User: What surface does this minibinder cover on its target, a PilZ domain-containing protein from unclassified Gammaproteobacteria?

Target: MPATPGVQRQIAFVSTLPAEHYHQLELLLFFNGRQDRVRNGIVTAIDRYGPPEILVEGKTLRVRVAGPTEAQCLFAIEREGKASRPIGVILYLRDSFERITVLHLVIDEAYAAGGPRARYNLLLRLVQAVRRVARCTSGIRHVELLYSQHRPRAAFA

Starting binder: MRKIRLARAIAFFLERFEDRPDLSKASYRFVINVLEDFLEYSELTPEERRRVKALIRKLKRREREVQ

Modelled complex:
């Protein structure tokens, strides 16, 4: 008999989180040490668009910015049986008729490059989810990541 | 050379991290690096400079206390 896989790890993308995840979201969003590598972009986003805020709305959470421009967020949740945890957040807004700008993009260490779950391509999937929003939004021509200009250049072969 | 004014970011980091005793070493280092960048590259009022320096000292102590 072939071996049956155990409980499968699944990744879901949602616009709100259950309120029980507040502490985990706070750690992921504000206290993730990997943010050091992009700290200049984080500071710029906060100064230009306002700091991120976790809003508790009844039994759910969302993230916005404390500023004049309305921001939206998308969460990645890891589900394994009945257990779940937030593993990614992308916070974005429309800052001109033609542009959506990603203000904050953070993923759990295990899913980052070099991590044991890097194969899930979580960072790319979050960006692609926002690109789908952009394609469905009249007038938008591109999605800009506020601190993507610091990405290393790929070696040309 | 003219330094940049980052008032909202300075306020956010001063307020958010003043009373956070249970972070990882990496998280403390991230915040310390931001605060040191403010001292080096941004325009600070004298009160902001005093608060930033005080917070850096506090966070460096807490970083050392993390196992």
């Amino acid at each position: 008999m072939p071996a049956t896989p155990g409980v499968q790890r699944q990744i879901a993308f949602v616009s709100t989180l259950p309120a029980e995840h507040y502490h985990q979201l706070e750690l992921l969003l504000f206290f993730n040490g990997r943010q050091d590598r992009v700290r200049n972009g984080i500071v710029t986003a906060i100064d230009r668009y306002g700091p991120p805020e976790i809003l508790v709305e009844g039994k759910t959470l969302r993230v916005r910015v404390a500023g004049p421009t309305e921001a939206q967020c998308l969460f990645a949740i890891e589900r394994e049986g009945k257990a779940s945890r937030p593993i990614g957040v992308i916070l974005y807004l429309r800052d001109s008729f033609e542009r959506i700008t990603v203000l904050h993009l953070v993923i759990d260490e295990a899913y980052a490059a070099g991590g044991p779950r890097a194969r899930y391509n979580l960072l790319l999937r979050l960006v692609q989810a926002v690109r789908r929003v952009a394609r469905c939004t009249s007038g938008i021509r591109h999605v800009e990541l506020l601190y993507s200009q610091h990405r290393p250049r790929a070696a040309f072969a | 050379m003219r330094k940049i004014r980052l008032a909202r970011a300075i306020a956010f980091f001063l307020e958010r991290f003043e009373d956070r005793p249970d972070l990882s070493k990496a998280s403390y280092r991230f915040v310390i690096n931001v605060l040191e960048d403010f001292l080096e590259y941004s325009e600070l009022t004298p009160e902001e400079r005093r608060r930033v320096k005080a917070l850096i000292r506090k966070l460096k102590r807490r970083e050392r206390e993390v196992q």

Expert: Two binder helices and nearby loops cover a largely helical patch. It includes the target's hydrophobic F30, F31, I42, V43, I46 and P51, alongside its charged E26, D36, R39 and D47. All structures and binding outcomes here are computational estimates, with no measurement behind them.

User: What does R16->K + N33->H do to the binder?

Expert: It ranks higher than the start and becomes the baseline. On helix 1, lysine keeps arginine's salt bridge to target E26 and its packing on target F30 and F31. On helix 2, histidine keeps the hydrogen bond to target D36 and the contact with R39, adding packing against D36. These small differences don't reveal which mutation helps.

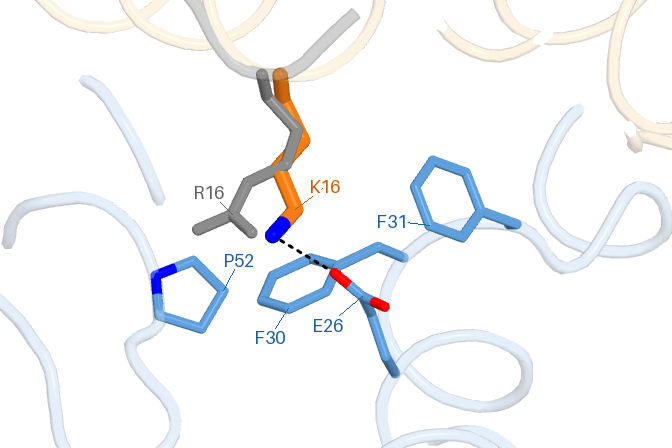
R16->K near target E26, F30 and F31, with the old side chain gray, the new one orange and target residues blue. In every panel, a dashed line is a polar contact in that particular model; a bond that most other predictions lack is treated as absent in the text.

User: How about L23->P + F30->Y?

Expert: This variant is predicted to bind far worse, with no reliable placement on the target. In the baseline, loop residue L23 touches target F31, and binder F30 lies against target Q35, D36, R39 and I42. Proline restricts the backbone and tyrosine adds a hydroxyl, but their effects aren't separated here.

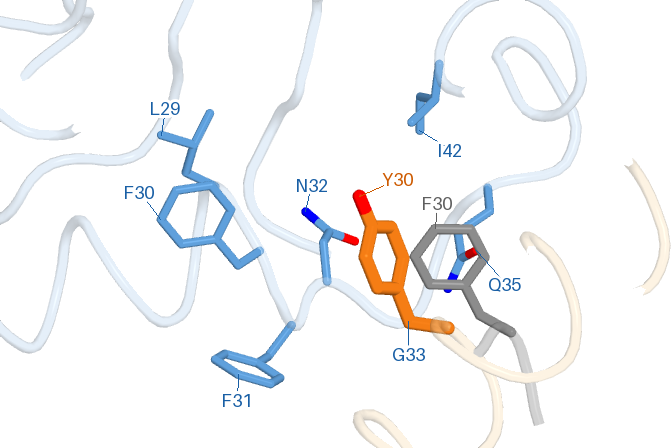
Binder F30->Y beside target G33, Q35 and I42.

User: And R8->M + D37->T?

Expert: It ranks much lower, and its position is uncertain. Binder R8 hydrogen-bonds to the backbone of target D47 and R48, which methionine's side chain cannot do. Neutral threonine likewise cannot replace binder D37's salt bridge to target R39.

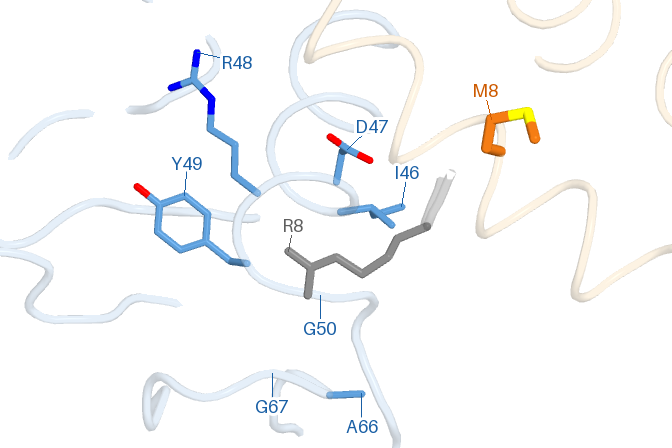
R8->M overlaid on the baseline pose, near target D47 and R48.

User: What happens with R5->W + F30->H?

Expert: The result is a far poorer predicted binder, without a dependable pose. Binder R5 only grazes target D47, whereas binder F30 fills a patch extending to target I42. A smaller, more polar histidine may fill it poorly, though the bulky tryptophan could also interfere.

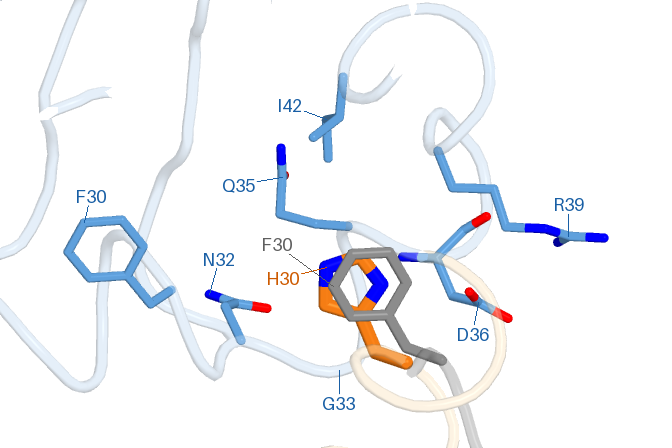
Binder F30->H among target Q35, D36, R39 and I42.

User: What about R8->E + E40->A?

Expert: The ranking drops sharply, and no convincing complex emerges. Binder E40 has no consistent target contact to lose. Glutamate at 8 cannot donate arginine's hydrogen bonds and brings negative charge near target D47, making it the likelier cause.

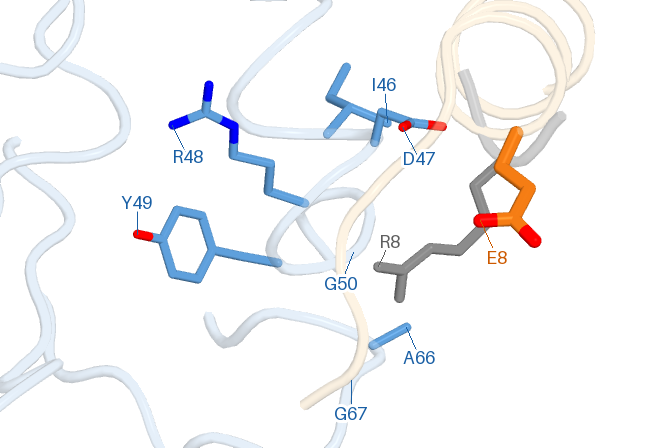
R8->E superimposed on the baseline pose, beside target D47 and R48.

User: How does D37->N + F38->Y fare?

Expert: Predicted binding is much worse, with the docking unresolved. Asparagine resembles aspartate in shape but lacks the charge that pairs with target R39. Tyrosine adds a polar group to the ring resting on target V43. Either could be costly.

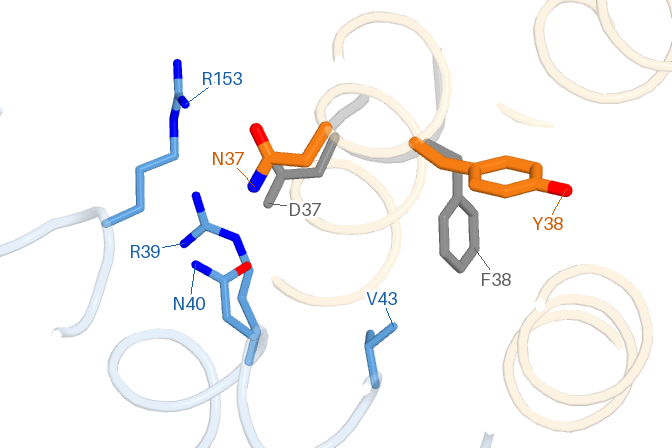
D37->N + F38->Y on the baseline pose, near target R39, N40 and V43.

User: And S27->T + F30->K?

Expert: This one ranks far lower and lacks a trustworthy pose. Binder S27 hydrogen-bonds to the backbone of target F31, and threonine retains a hydroxyl. Lysine is the more drastic change, replacing a ring with a positive charge near target R39.

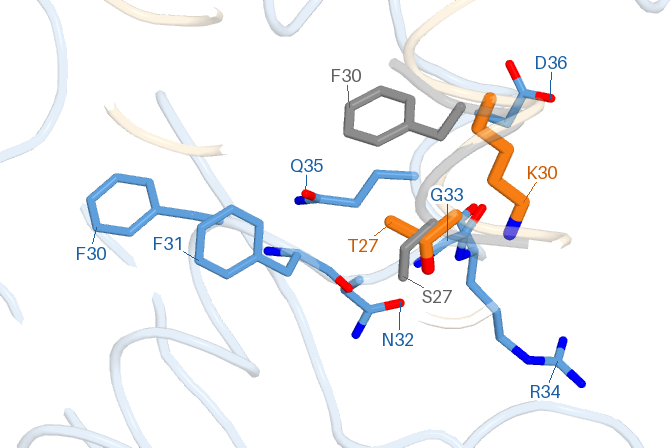
S27->T + F30->K placed on the baseline pose, near target F31, G33, Q35 and D36.

User: What comes of F12->L + D22->E?

Expert: It is a much poorer predicted binder, with no clear binding mode. Binder F12 spans target F30, I46 and P51, and leucine may be too small to cover them. Binder D22, in a loop, merely brushes target H23.

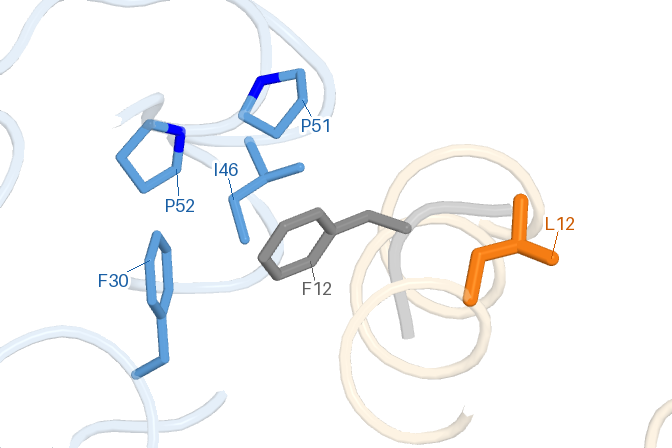
F12->L overlaid on the baseline pose, facing target F30, I46 and P51.

User: How about F17->Y + S27->T?

Expert: The pair is predicted to bind better, and both mutations join the baseline. Binder Y17 keeps phenylalanine's packing on target F31, adds packing on target F30 and hydrogen-bonds to that residue's backbone. Binder T27 holds serine's bond to the target F31 backbone and gains one to G33. These additions plausibly outweigh binder F13's lost packing on target I46. Threonine's presence here also points to lysine as the trouble in S27->T + F30->K.

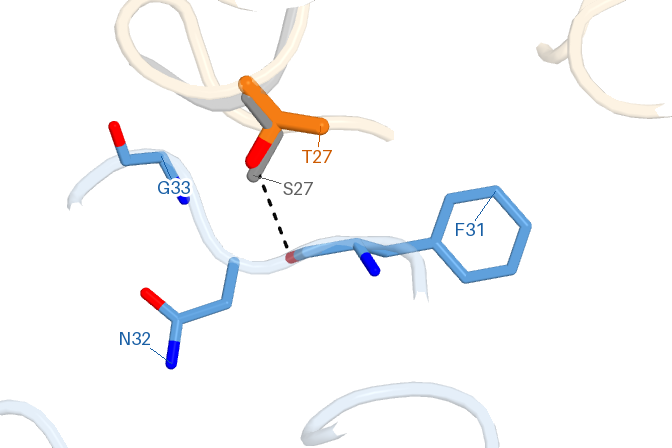
S27->T beside target F31, N32 and G33.

User: What does K16->V + D37->Y do?

Expert: It falls far below the new baseline, and its placement is unreliable. Neither replacement is charged, so the salt bridges to target E26 and R39 both become impossible.

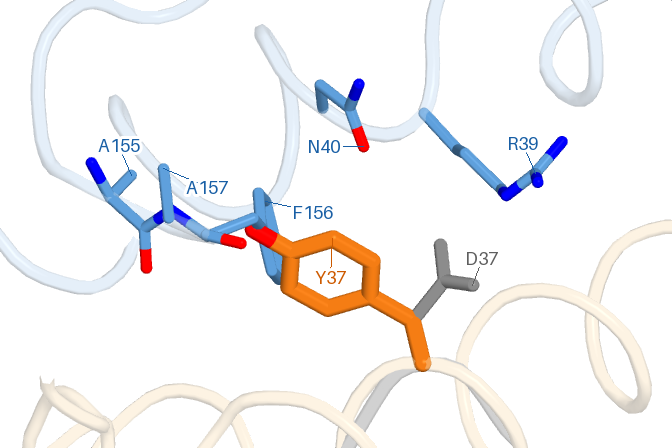
D37->Y set on the baseline pose, near target R39 and N40.

User: And F12->N + K16->D?

Expert: This variant is predicted to bind much worse, with no credible pose. Small, polar asparagine seems ill suited to the hydrophobic patch under binder F12. Aspartate at 16 reverses the charge facing target E26, probably turning attraction into repulsion.

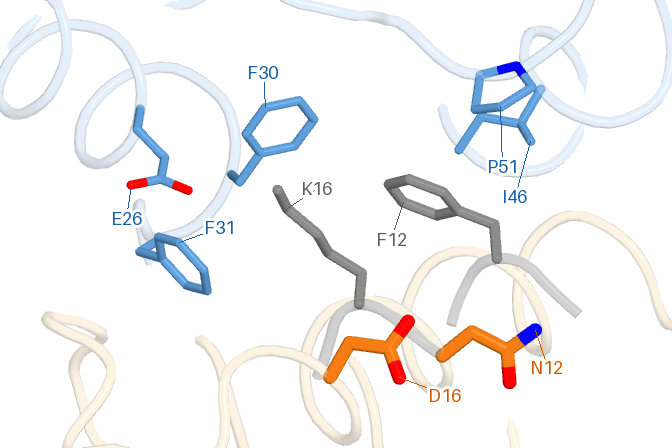
F12->N + K16->D on the baseline pose, facing target E26, F30, F31, I46 and P51.

User: What about F30->Y + H33->N?

Expert: It is a better predicted binder and takes over as the baseline. Binder Y30 meets target Q35, D36, R39 and I42 just as phenylalanine does. The restored N33 retains histidine's hydrogen bond to target D36 and its packing on D36 and R39. The unchanged contacts leave the gain unexplained. Tyrosine evidently fits here, which casts suspicion on proline in L23->P + F30->Y.

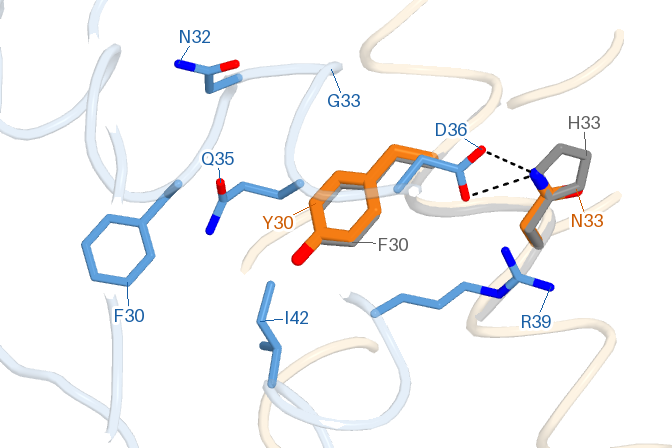
Binder F30->Y + H33->N beside target Q35, D36, R39 and I42.

User: How does A9->E + Y17->E turn out?

Expert: It ranks far lower, with no settled position. Binder A9 sits against target I46, where a longer, charged side chain may not fit. Glutamate at 17 also removes the ring lying on target F30 and F31, along with its hydrogen-bonding hydroxyl.

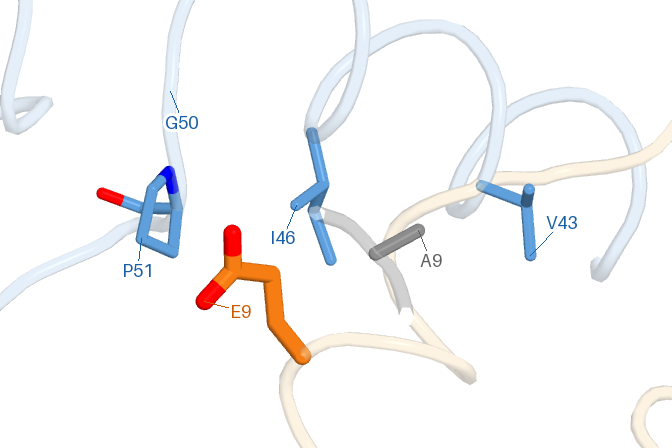
A9->E superimposed on the baseline pose, near target V43 and I46.

User: And F13->L + R20->A?

Expert: Predicted binding worsens greatly, and the pose is in doubt. Binder F13 only skims target I42, V43 and I46, though it might support the binder's fold. Loop residue R20 forms a salt bridge with target E26 and leans on F31, both probably beyond alanine's reach.

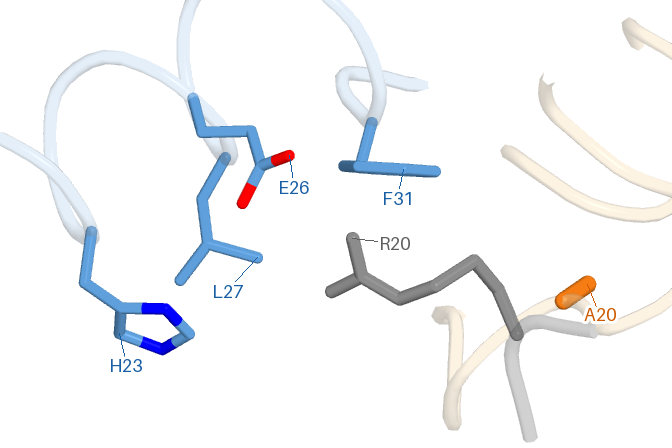
R20->A on the baseline pose, near target E26 and F31.

User: What happens with F12->Y + K16->T?

Expert: The variant ranks much lower. Binder Y12 still covers target F30, I46 and P51, but T16 makes no lasting contact, giving up the E26 salt bridge and the packing on F30 and F31. Binder R8 gains contact with target G50, while binder A9 loses target I46 and binder Y17 stops packing on target F30. Threonine looks the likelier cause, although it isn't tested alone.

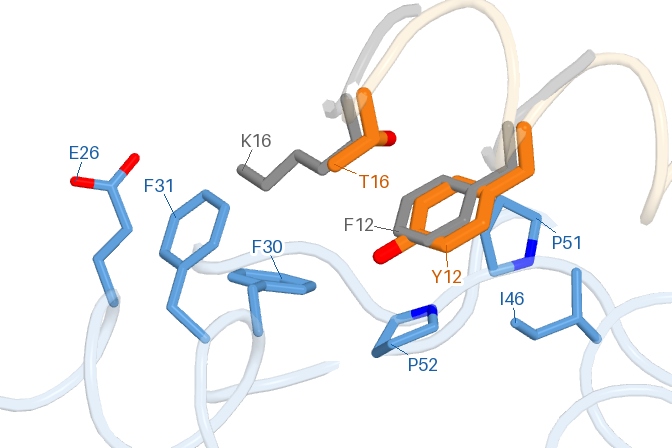
F12->Y + K16->T facing target E26, F30, F31, I46 and P51.

User: How about K16->T + D37->N?

Expert: This is a far poorer predicted binder, with no dependable docking. Both replacements are polar but neutral, suggesting that hydrogen-bonding groups cannot stand in for both salt bridges, to target E26 and R39.

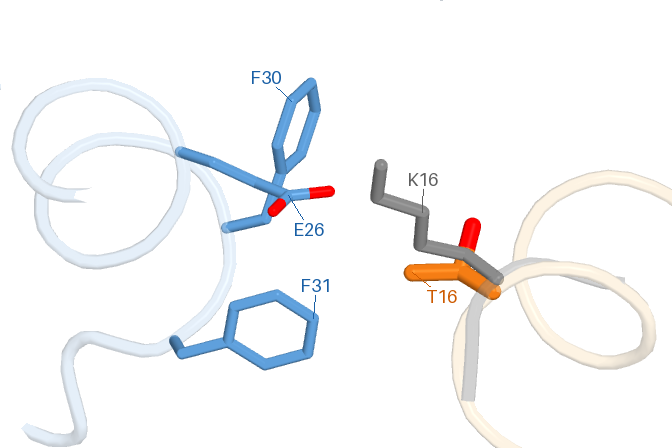
K16->T overlaid on the baseline pose, beside target E26, F30 and F31.

User: What does R5->F + K16->Y give?

Expert: It ranks well below the baseline, a large drop that leaves its placement uncertain. Binder R5 has little contact to lose. Tyrosine at 16 might pack against the target's phenylalanines, but it cannot supply lysine's charge to target E26.

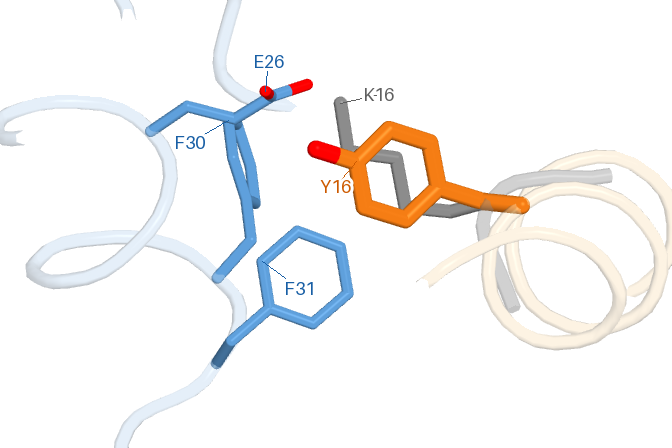
K16->Y placed on the baseline pose, near target E26, F30 and F31.

User: And L6->F + A9->K?

Expert: It is predicted to bind far worse, without a reliable pose. Binder L6 rests on target V43 and D47, and binder A9 on I46. Both replacements are larger, so crowding is plausible, and lysine also brings charge to a hydrophobic spot.

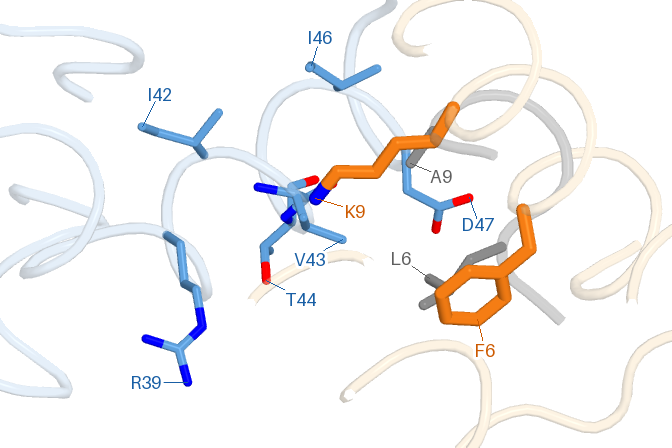
L6->F + A9->K on the baseline pose, near target V43, I46 and D47.

User: What about Y30->K + F38->N?

Expert: The ranking plunges, and no convincing complex forms in the model. Helix 2 loses the rings that cover target I42 and V43, and lysine may also repel target R39.

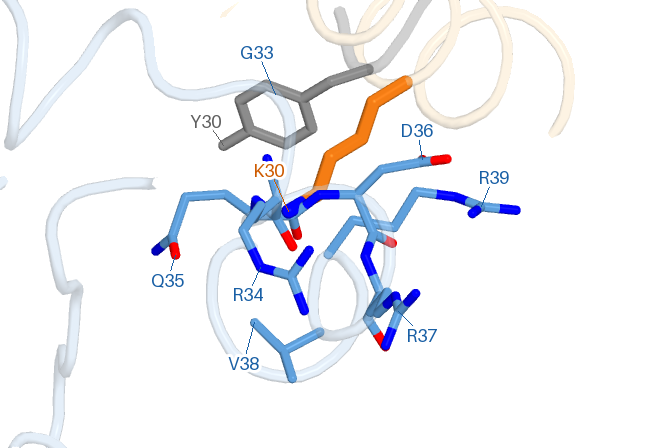
Y30->K superimposed on the baseline pose, near target Q35, D36 and R39.

User: Which design is best overall?

Expert: The baseline reached with F30->Y + H33->N. It differs from the start by R16->K + F17->Y + S27->T + F30->Y, ranks far higher and has a confidently predicted interface.

Final binder: MRKIRLARAIAFFLEKYEDRPDLSKATYRYVINVLEDFLEYSELTPEERRRVKALIRKLKRREREVQ

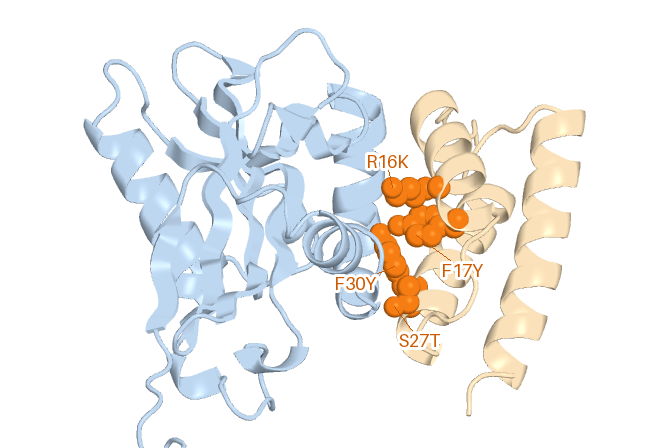
The final complex, with the target pale blue, the binder pale orange and side chains that differ from the start as orange spheres.

User: What does this target want from a binder?

Expert: The predictions favor hydrophobic packing bordered by complementary charges, though paired mutations make each position's role an inference. The preferred binder has lysine or arginine at 16 and arginine at 20 for target E26, aspartate at 37 for target R39, and arginine at 8 for the backbone of target D47 and R48.

Its phenylalanines at 12 and 38 and tyrosine at 30 cover the surface around target I42, V43 and I46, with leucine at 6 and a small alanine at 9. Tyrosine at 17 and threonine at 27 bond to the target backbone at F30, F31 and G33, while asparagine or histidine at 33 serves target D36.

The predictions disfavor neutralizing or reversing those charges, trading the rings for smaller or charged side chains, crowding position 9, and putting proline in place of the binder's L23.